# Side-chain changes in a minibinder against ribosomal protein eL31

The target was large ribosomal subunit protein eL31 from Sulfolobaceae.

Target sequence: MKEKDNFEMVINFKRAFMGRRNQRTKRAIKMIRNIVQRHFGAEKVIIDPLLAKSITYNGRDKIVRKVRVAVKKIGEKTYLVRLALKSE

Starting binder sequence: QEEEMRRLVRRFLQMSLSELIRLHSAFDRRFERALDEGRKFSEDELRRPFLIKIAFVRAIEILAARAQ

Modelled complex:
């Protein structure tokens, strides 16, 4: 049986709110990358632009508190992170 | 803009997966650097870079699936 290539997880951006407001989105994206690198042993993490847009609203100063993401392995130590669909 | 995105994806599909990932990384870093330096972008200015990023990811997914 092949390993599952697609995992969902929730990321809490509490630490991204610490520090200067105009860097919140940058810190949030960095948090996502670091968590995926640590959790999956990833060397390259590709952030889906739709995920990045969904995190940021009302300019670059405002981000969501948490987000559900889907993480997919797309190559050797390379992972793609997308916004996970909510159950509707 | 859907047609432009499809044209970009077709061009990207002509590359190897590793080459495409490298180009995506370079494009992404260049854009992020501009934002860090305080460059402000209107919504209109962001539309094309956003579309290009979507095309990158779509092509990467297709090539990765083909490599399986």
């Amino acid at each position: 049986m092949k390993e599952k290539d697609n995992f969902e997880m929730v990321i809490n951006f509490k630490r991204a709110f610490m520090g200067r407001r105009n860097q919140r989105t940058k810190r949030a994206i960095k948090m996502i990358r670091n968590i995926v690198q640590r959790h999956f042993g990833a060397e390259k993490v590709i952030i889906d632009p739709l995920l990045a847009k969904s995190i940021t609203y009302n300019g670059r100063d405002k981000i969501v508190r948490k987000v559900r993401v889907a993480v997919k392995k797309i190559g050797e130590k390379t992972y793609l992170v997308r916004l996970a669909l909510k159950s509707e | 803009q859907e047609e432009e995105m499809r044209r970009l994806v077709r061009r990207f599909l002509q590359m190897s997966l590793s080459e495409l990932i490298r180009l995506h990384s370079a494009f992404d870093r260049r854009f992020e650097r501009a934002l860090d330096e305080g460059r402000k972008f209107s919504e209109d200015e962001l539309r094309r870079p956003f579309l290009i990023k979507i095309a990158f990811v779509r092509a990467i997914e297709i090539l990765a699936a083909r490599a399986q």

All complexes described here were modeled, and every binding outcome is a prediction drawn from them rather than a measurement.

## 1. L35M, K53L, V57M

With the starting binder as the template, L35M, K53L and V57M sent computed binding down. On binder helix 3, L53 still lay against target P49, and M57 kept valine's partners, target D48, P49 and L80. On helix 2, M35 grazed target R60 and binder D28 gained a salt bridge to target R33. Nothing obvious was lost, so the contacts did not explain the drop. The template stayed as it was.

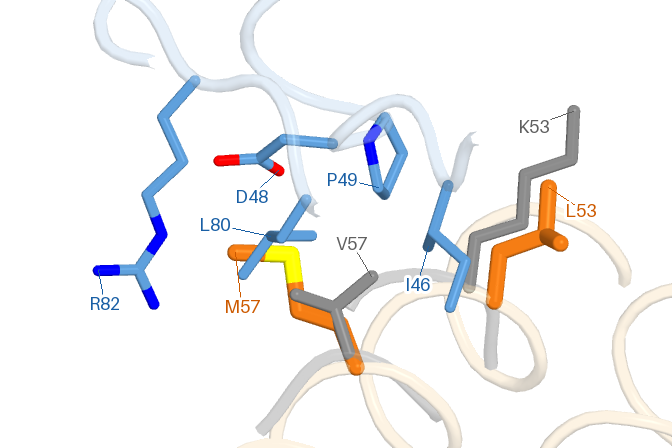
Binder V57M and K53L beside target D48, P49 and L80, with old side chains in gray, new ones in orange and target residues in blue. In every panel, a dashed line is a polar contact in that particular model; the description keeps to bonds found in a majority of the models.

## 2. D36N, E61D

D36N and E61D left computed binding about level and were not kept. On binder helix 2, neutral N36 turned a salt bridge with target K26 into a hydrogen bond. On helix 3, the shorter D61 lost target L80 but kept the salt bridge to target R82 and added one to K72. These losses and gains may have canceled, or may each have mattered little.

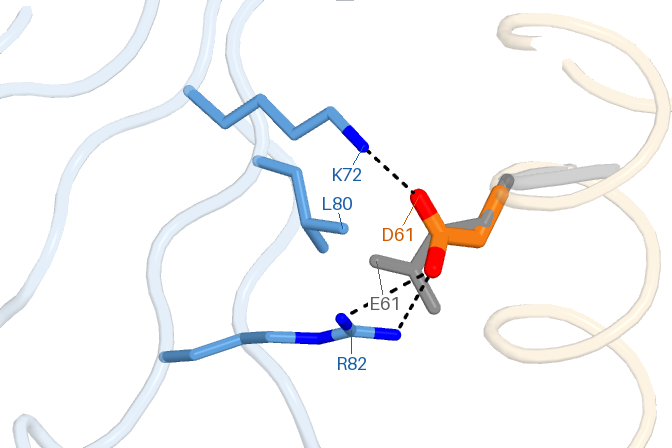
Binder E61D with target K72, L80 and R82.

## 3. R39F, F50H

The model rated the R39F, F50H variant less likely to bind, and it was dropped. Binder R39, in a loop, had no regular partner, whereas F50 on helix 3 had rested on target P49, L50 and K53. The variant could not be placed reliably. Histidine, smaller and more polar than phenylalanine, may have suited that largely nonpolar patch poorly.

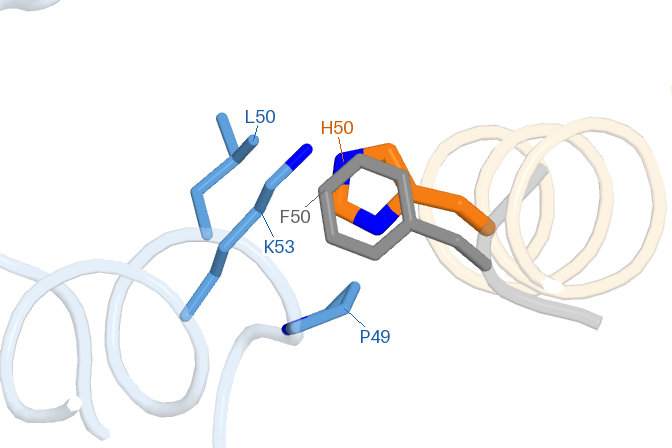
Binder F50H near target P49, L50 and K53.

## 4. L17Y, V57H, A64Y

Together, L17Y, V57H and A64Y were expected to hurt badly, so the template stood. Binder L17 on helix 2 had brushed target I74, A64 on helix 3 had packed against it, and V57 had sat among target D48, P49 and L80. Aromatic rings could have crowded these sites, but there was no dependable pose in which to check.

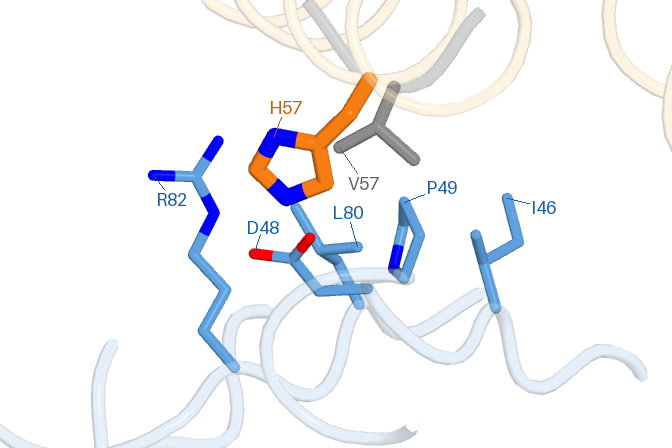
Binder V57H, overlaid on the template's pose, among target D48, P49 and L80.

## 5. D36N, K53N, I54Q

Computed binding went down sharply with D36N, K53N and I54Q, which were discarded. Binder K53 and I54 had both leaned on target P49, and the variant's position was uncertain. Since D36N had been tolerated in step 2, suspicion fell on the helix 3 pair, whose polar amides offered less hydrocarbon surface to cover a proline ring.

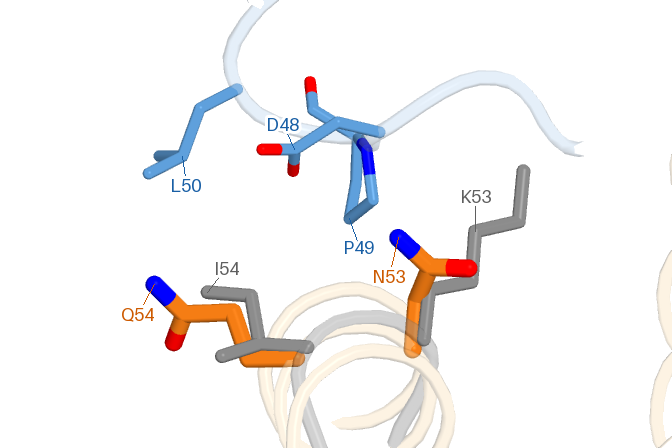
Binder K53N and I54Q, laid onto the template's pose, by target D48, P49 and L50.

## 6. H24F, A64E, Q68Y

H24F, A64E and Q68Y were expected to hurt and were not adopted. Binder H24 on helix 2 had contacted target I46, A64 had met target I74, and the terminal Q68 had just reached target D5. No trustworthy arrangement emerged for the variant. A charged glutamate facing isoleucine was one plausible cost, though it was not tested alone.

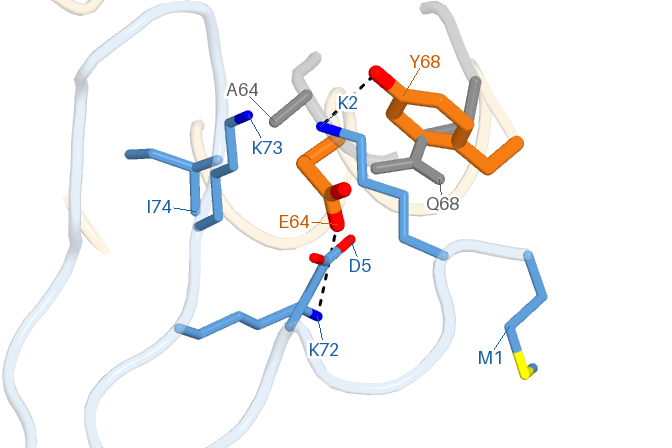
Binder A64E and Q68Y with target D5, K72 and I74.

## 7. I21W, H24M, R39Y

By the model, I21W, H24M and R39Y made the design far less likely to bind, leaving the template in place. Binder I21 and H24 had shared target I46 from helix 2, while R39 had no consistent contact. Tryptophan may have been too bulky for the isoleucine's site, but the variant's placement was too doubtful to tell.

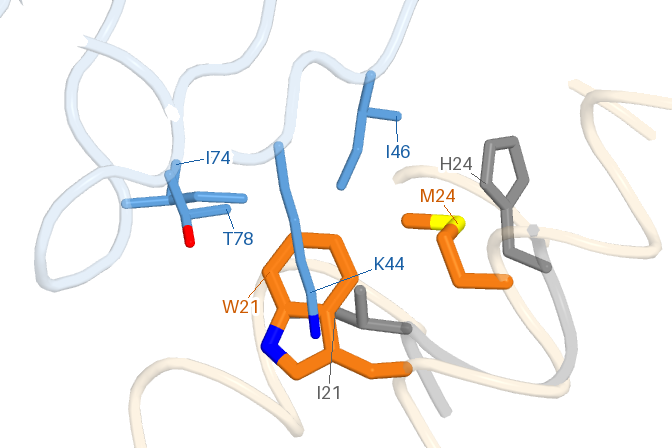
Binder I21W and H24M around target K44, I46, I74 and T78.

## 8. H24M, F50L, V57D

H24M, F50L and V57D drove computed binding far down and were rejected. All three altered binder residues that had packed against the target, and no reliable complex resulted. V57D was chemically the most suspect, since it put a carboxylate where valine had touched target D48, P49 and L80. That risked both repulsion and a buried charge.

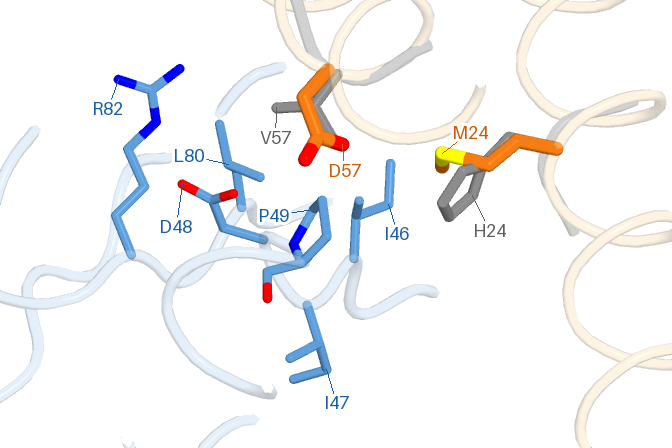
Binder V57D and H24M, superimposed on the template's pose, with target I46, D48, P49 and L80.

## 9. L17I, I60M

With L17I and I60M, the design was about as likely to bind as before, by the model, and the template was retained. Binder I17 skimmed target I74 just as leucine had. On helix 3, M60 kept target I46 and extended to I74. Both hydrophobic swaps seemed tolerated, but the added contact brought no evident gain.

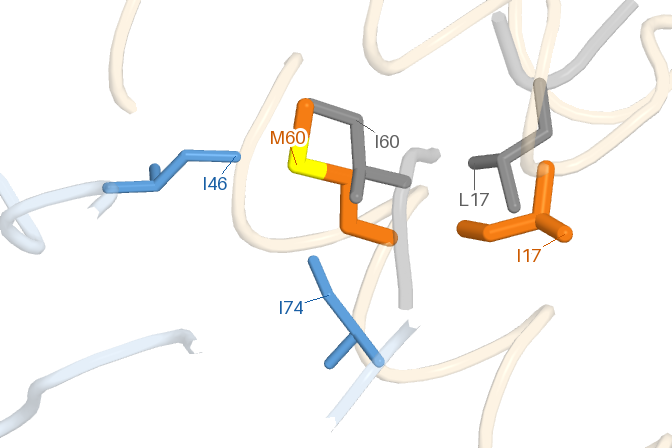
Binder I60M and L17I next to target I46 and I74.

## 10. L35Q, E61R

L35Q and E61R were expected to help, and this variant became the template. Binder position 35 had no steady partner before or after. R61 still packed against target L80 and R82, but the salt bridge to R82 gave way to two positive charges close together.

Simple charge matching did not explain this. Arginine's long chain and flat guanidinium group may have packed well enough to offset the repulsion. Binder D28 also gained a salt bridge to target R33, although the same bridge had accompanied a decline in step 1.

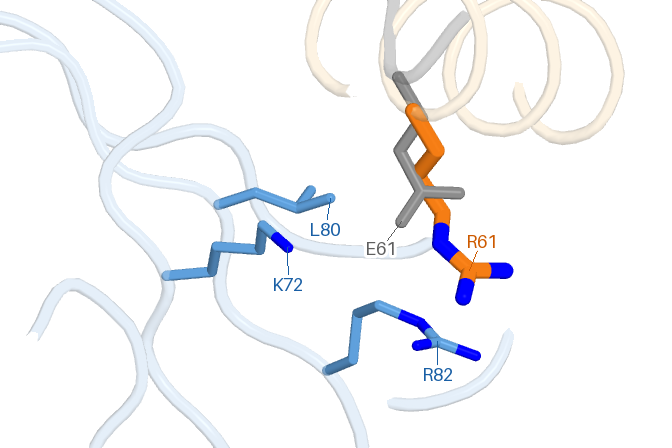
Binder E61R alongside target K72, L80 and R82.

## 11. S25D, R48Q, P49H

Computed binding went up with S25D, R48Q and P49H, and all three were carried forward. On binder helix 2, S25 had only grazed target K44, whereas D25 packed against it. An acid near lysine could be favorable, though no salt bridge appeared. Binder positions 48 and 49 on helix 3 made no stable contact, but replacing the proline might have steadied that helix. The salt bridges from binder D28 and D36 to target R33 and K26 disappeared, suggesting that neither was essential.

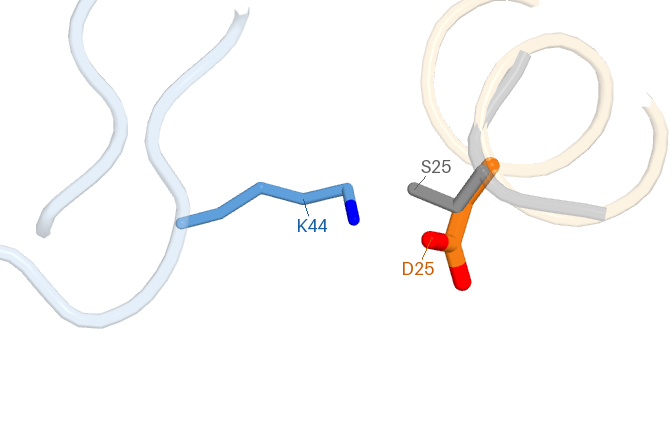
Binder S25D beside target K44.

## 12. K53I, V57A, R61F

The combination of K53I, V57A and R61F was much less likely to bind in the model and was set aside. These helix 3 positions had covered target D48, P49, L80 and R82. Alanine at binder position 57 may have left a gap in that packing, but without a credible pose the three effects could not be separated.

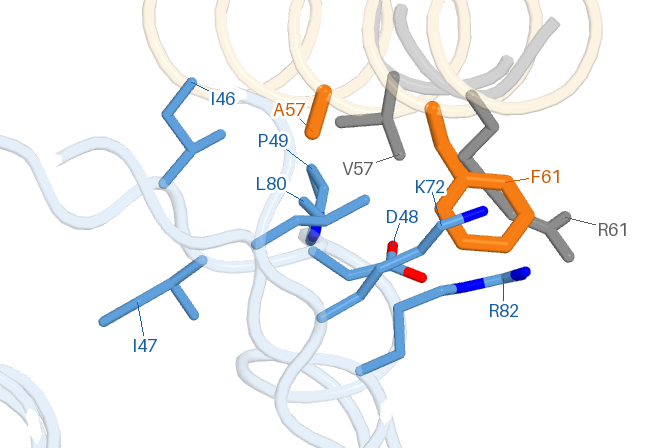
Binder V57A and R61F with target D48, P49, L80 and R82.

## 13. I54N, R61Y

I54N with R61Y brought computed binding down, so neither was kept. Binder I54 had touched target P49 and L50, while N54 held only P49. Binder Y61 kept target L80 and R82 and added K72, and binder F50 picked up target L50. The new contacts evidently did not compensate, perhaps because position 54 needed a nonpolar side chain or because arginine fitted position 61 better.

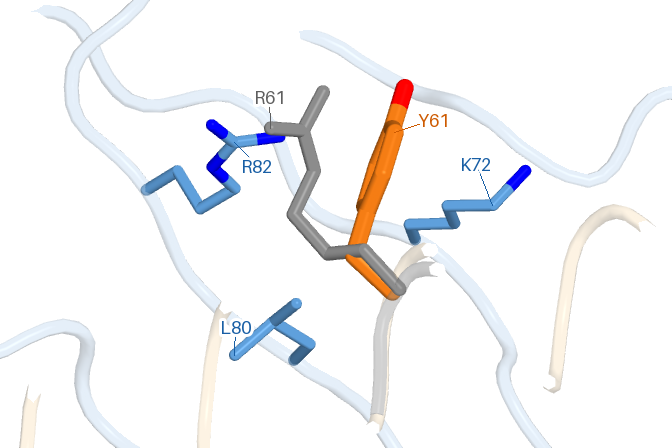
Binder R61Y against target K72, L80 and R82.

## 14. D25I, F50G

D25I and F50G were expected to hurt severely and went no further. Binder I25 still lay on target K44, though without a complementary charge. Binder G50, having no side chain, lost the phenyl ring's contacts with target P49 and K53. That lost packing was the likeliest cause, possibly compounded by glycine's tendency to loosen helices.

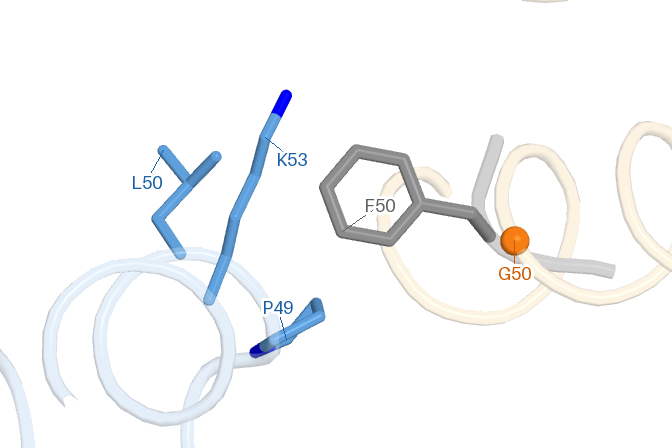
Binder F50G opposite target P49, L50 and K53.

## 15. F50N, I54K, R61I

After F50N, I54K and R61I, computed binding went steeply down, and the template was unchanged. Binder N50 no longer held target P49 and K53, and binder K54 kept target P49 but lost L50. I61 retained target L80 and R82, while binder V57 slipped off L80. Removing the like-charge pairing did not rescue the design, which probably suffered from thinner packing along helix 3.

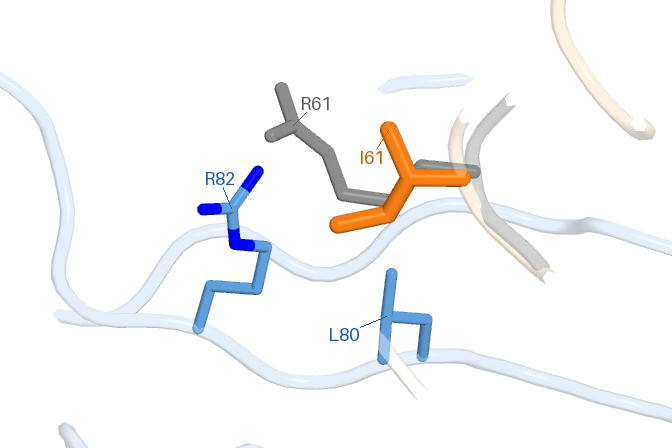
Binder R61I by target L80 and R82.

## 16. I21P, I54M

The model found the I21P, I54M design less likely to bind, and it was abandoned. Binder P21 kept target I46 and T78 but lost K44, while M54 preserved isoleucine's contacts with target P49 and L50. Proline may also have strained helix 2. Salt bridges formed from binder D28 and E32 to target R33 and from binder D36 to target K26, yet did not prevent the decline.

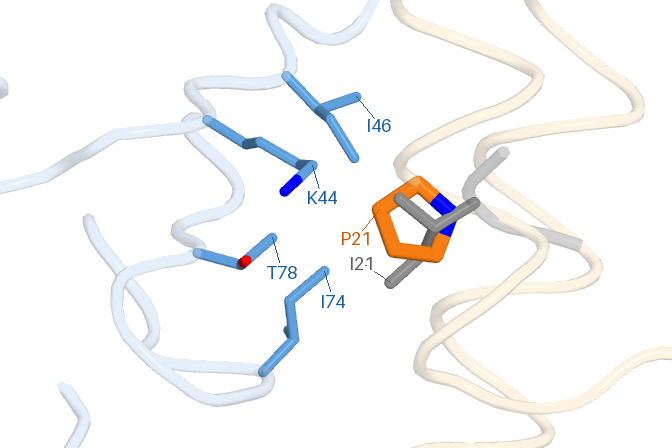
Binder I21P amid target K44, I46, I74 and T78.

## 17. Q35K, A64V

Q35K and A64V moved computed binding up, giving a new template. Binder position 35 remained without a regular partner, and V64 sat on target I74 as alanine had. Valine's extra methyl groups plausibly made that hydrophobic contact snugger, although an indirect contribution from K35 could not be excluded.

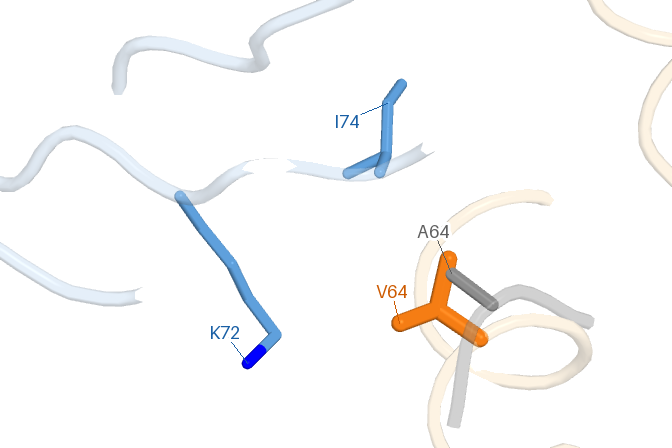
Binder A64V near target K72 and I74.

## 18. F50I, R61K

F50I and R61K were expected to hurt greatly and were not carried forward. Binder F50 had covered target P49 and K53, and R61 had lain along target L80 and R82. The variant found no convincing pose despite keeping a hydrophobe at one site and a positive charge at the other. This suggested that shape mattered, whether that of the aromatic ring, the guanidinium group or both.

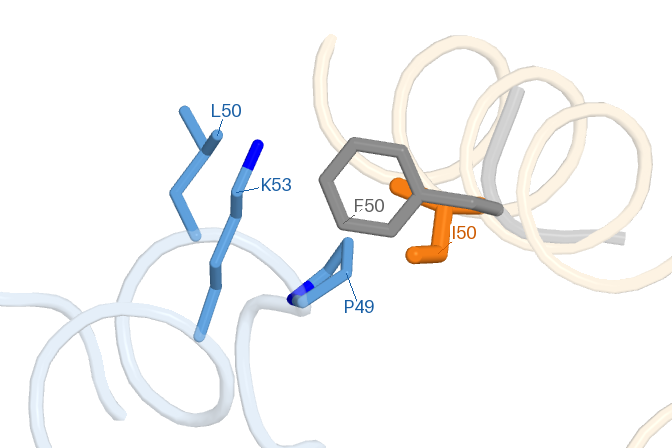
Binder F50I, placed on the template's pose, with target P49, L50 and K53.

## 19. R22K, V57A, R61A

With R22K, V57A and R61A, binding became far less likely by the model, and the template held. Binder R22 on helix 2 had no lasting contact, but V57 had packed against target D48 and L80, and R61 against L80 and R82. The variant's pose was unreliable. Trimming both side chains to alanine probably uncovered target L80.

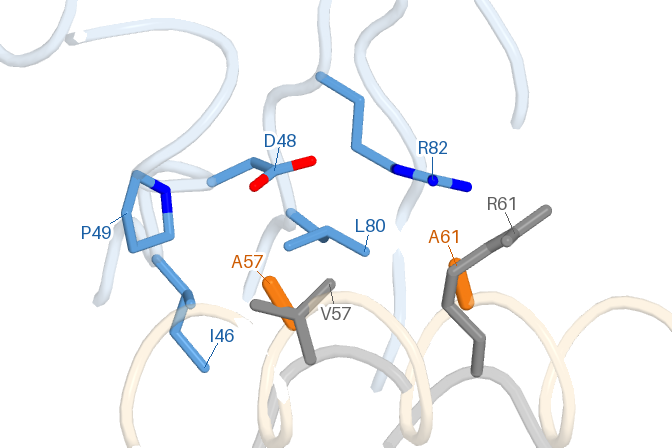
Binder V57A and R61A facing target D48, L80 and R82.

## The final design and what the predictions favor

The best design was the template from step 17, with computed binding far above the start. It carried S25D, L35K (by way of Q35), R48Q, P49H, E61R and A64V.

Final binder sequence: QEEEMRRLVRRFLQMSLSELIRLHDAFDRRFERAKDEGRKFSEDELRQHFLIKIAFVRAIRILVARAQ

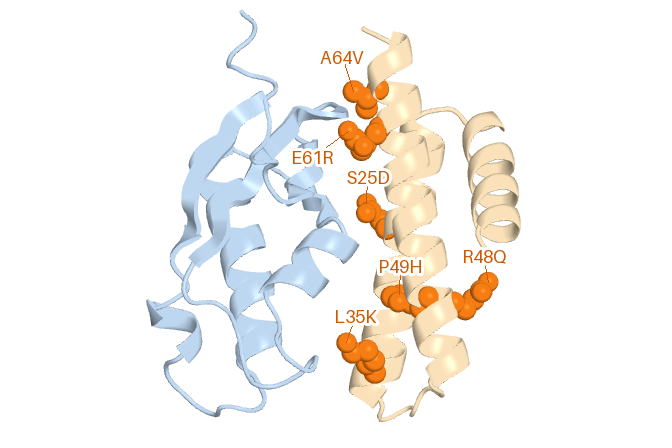
The final complex, with the target in pale blue, the binder in pale orange and side chains that differ from the start as orange spheres.

The final interface was predicted with confidence and rested mostly on binder helix 3. Binder F50, K53 and I54 gathered around target P49, with F50 also reaching target K53. Binder V57 met target D48 and L80, R61 met target L80 and R82, and I60 and V64 covered target I74. From helix 2, I21 and H24 contacted target I46, with I21 extending to I74 and T78. Binder Q68 hydrogen-bonded to target D5.

The predictions favor a closely fitted, mostly nonpolar binder face: phenylalanine at 50, isoleucine at 21 and 54, valine at 57 and 64, and isoleucine or methionine at 60. They also favor keeping H24 and K53, with aspartate at 25 and arginine at 61 despite the nearby target R82. Because changes always came in groups, each preference is an inference.

The predictions weigh against smaller or polar replacements for binder F50, polar residues at 54, shrinking, enlarging or charging V57, and glycine or proline at helical contact sites. Added salt bridges to target K26 and R33 did not track with computed binding, so the modeled priority is packing over target I46, P49, I74 and L80.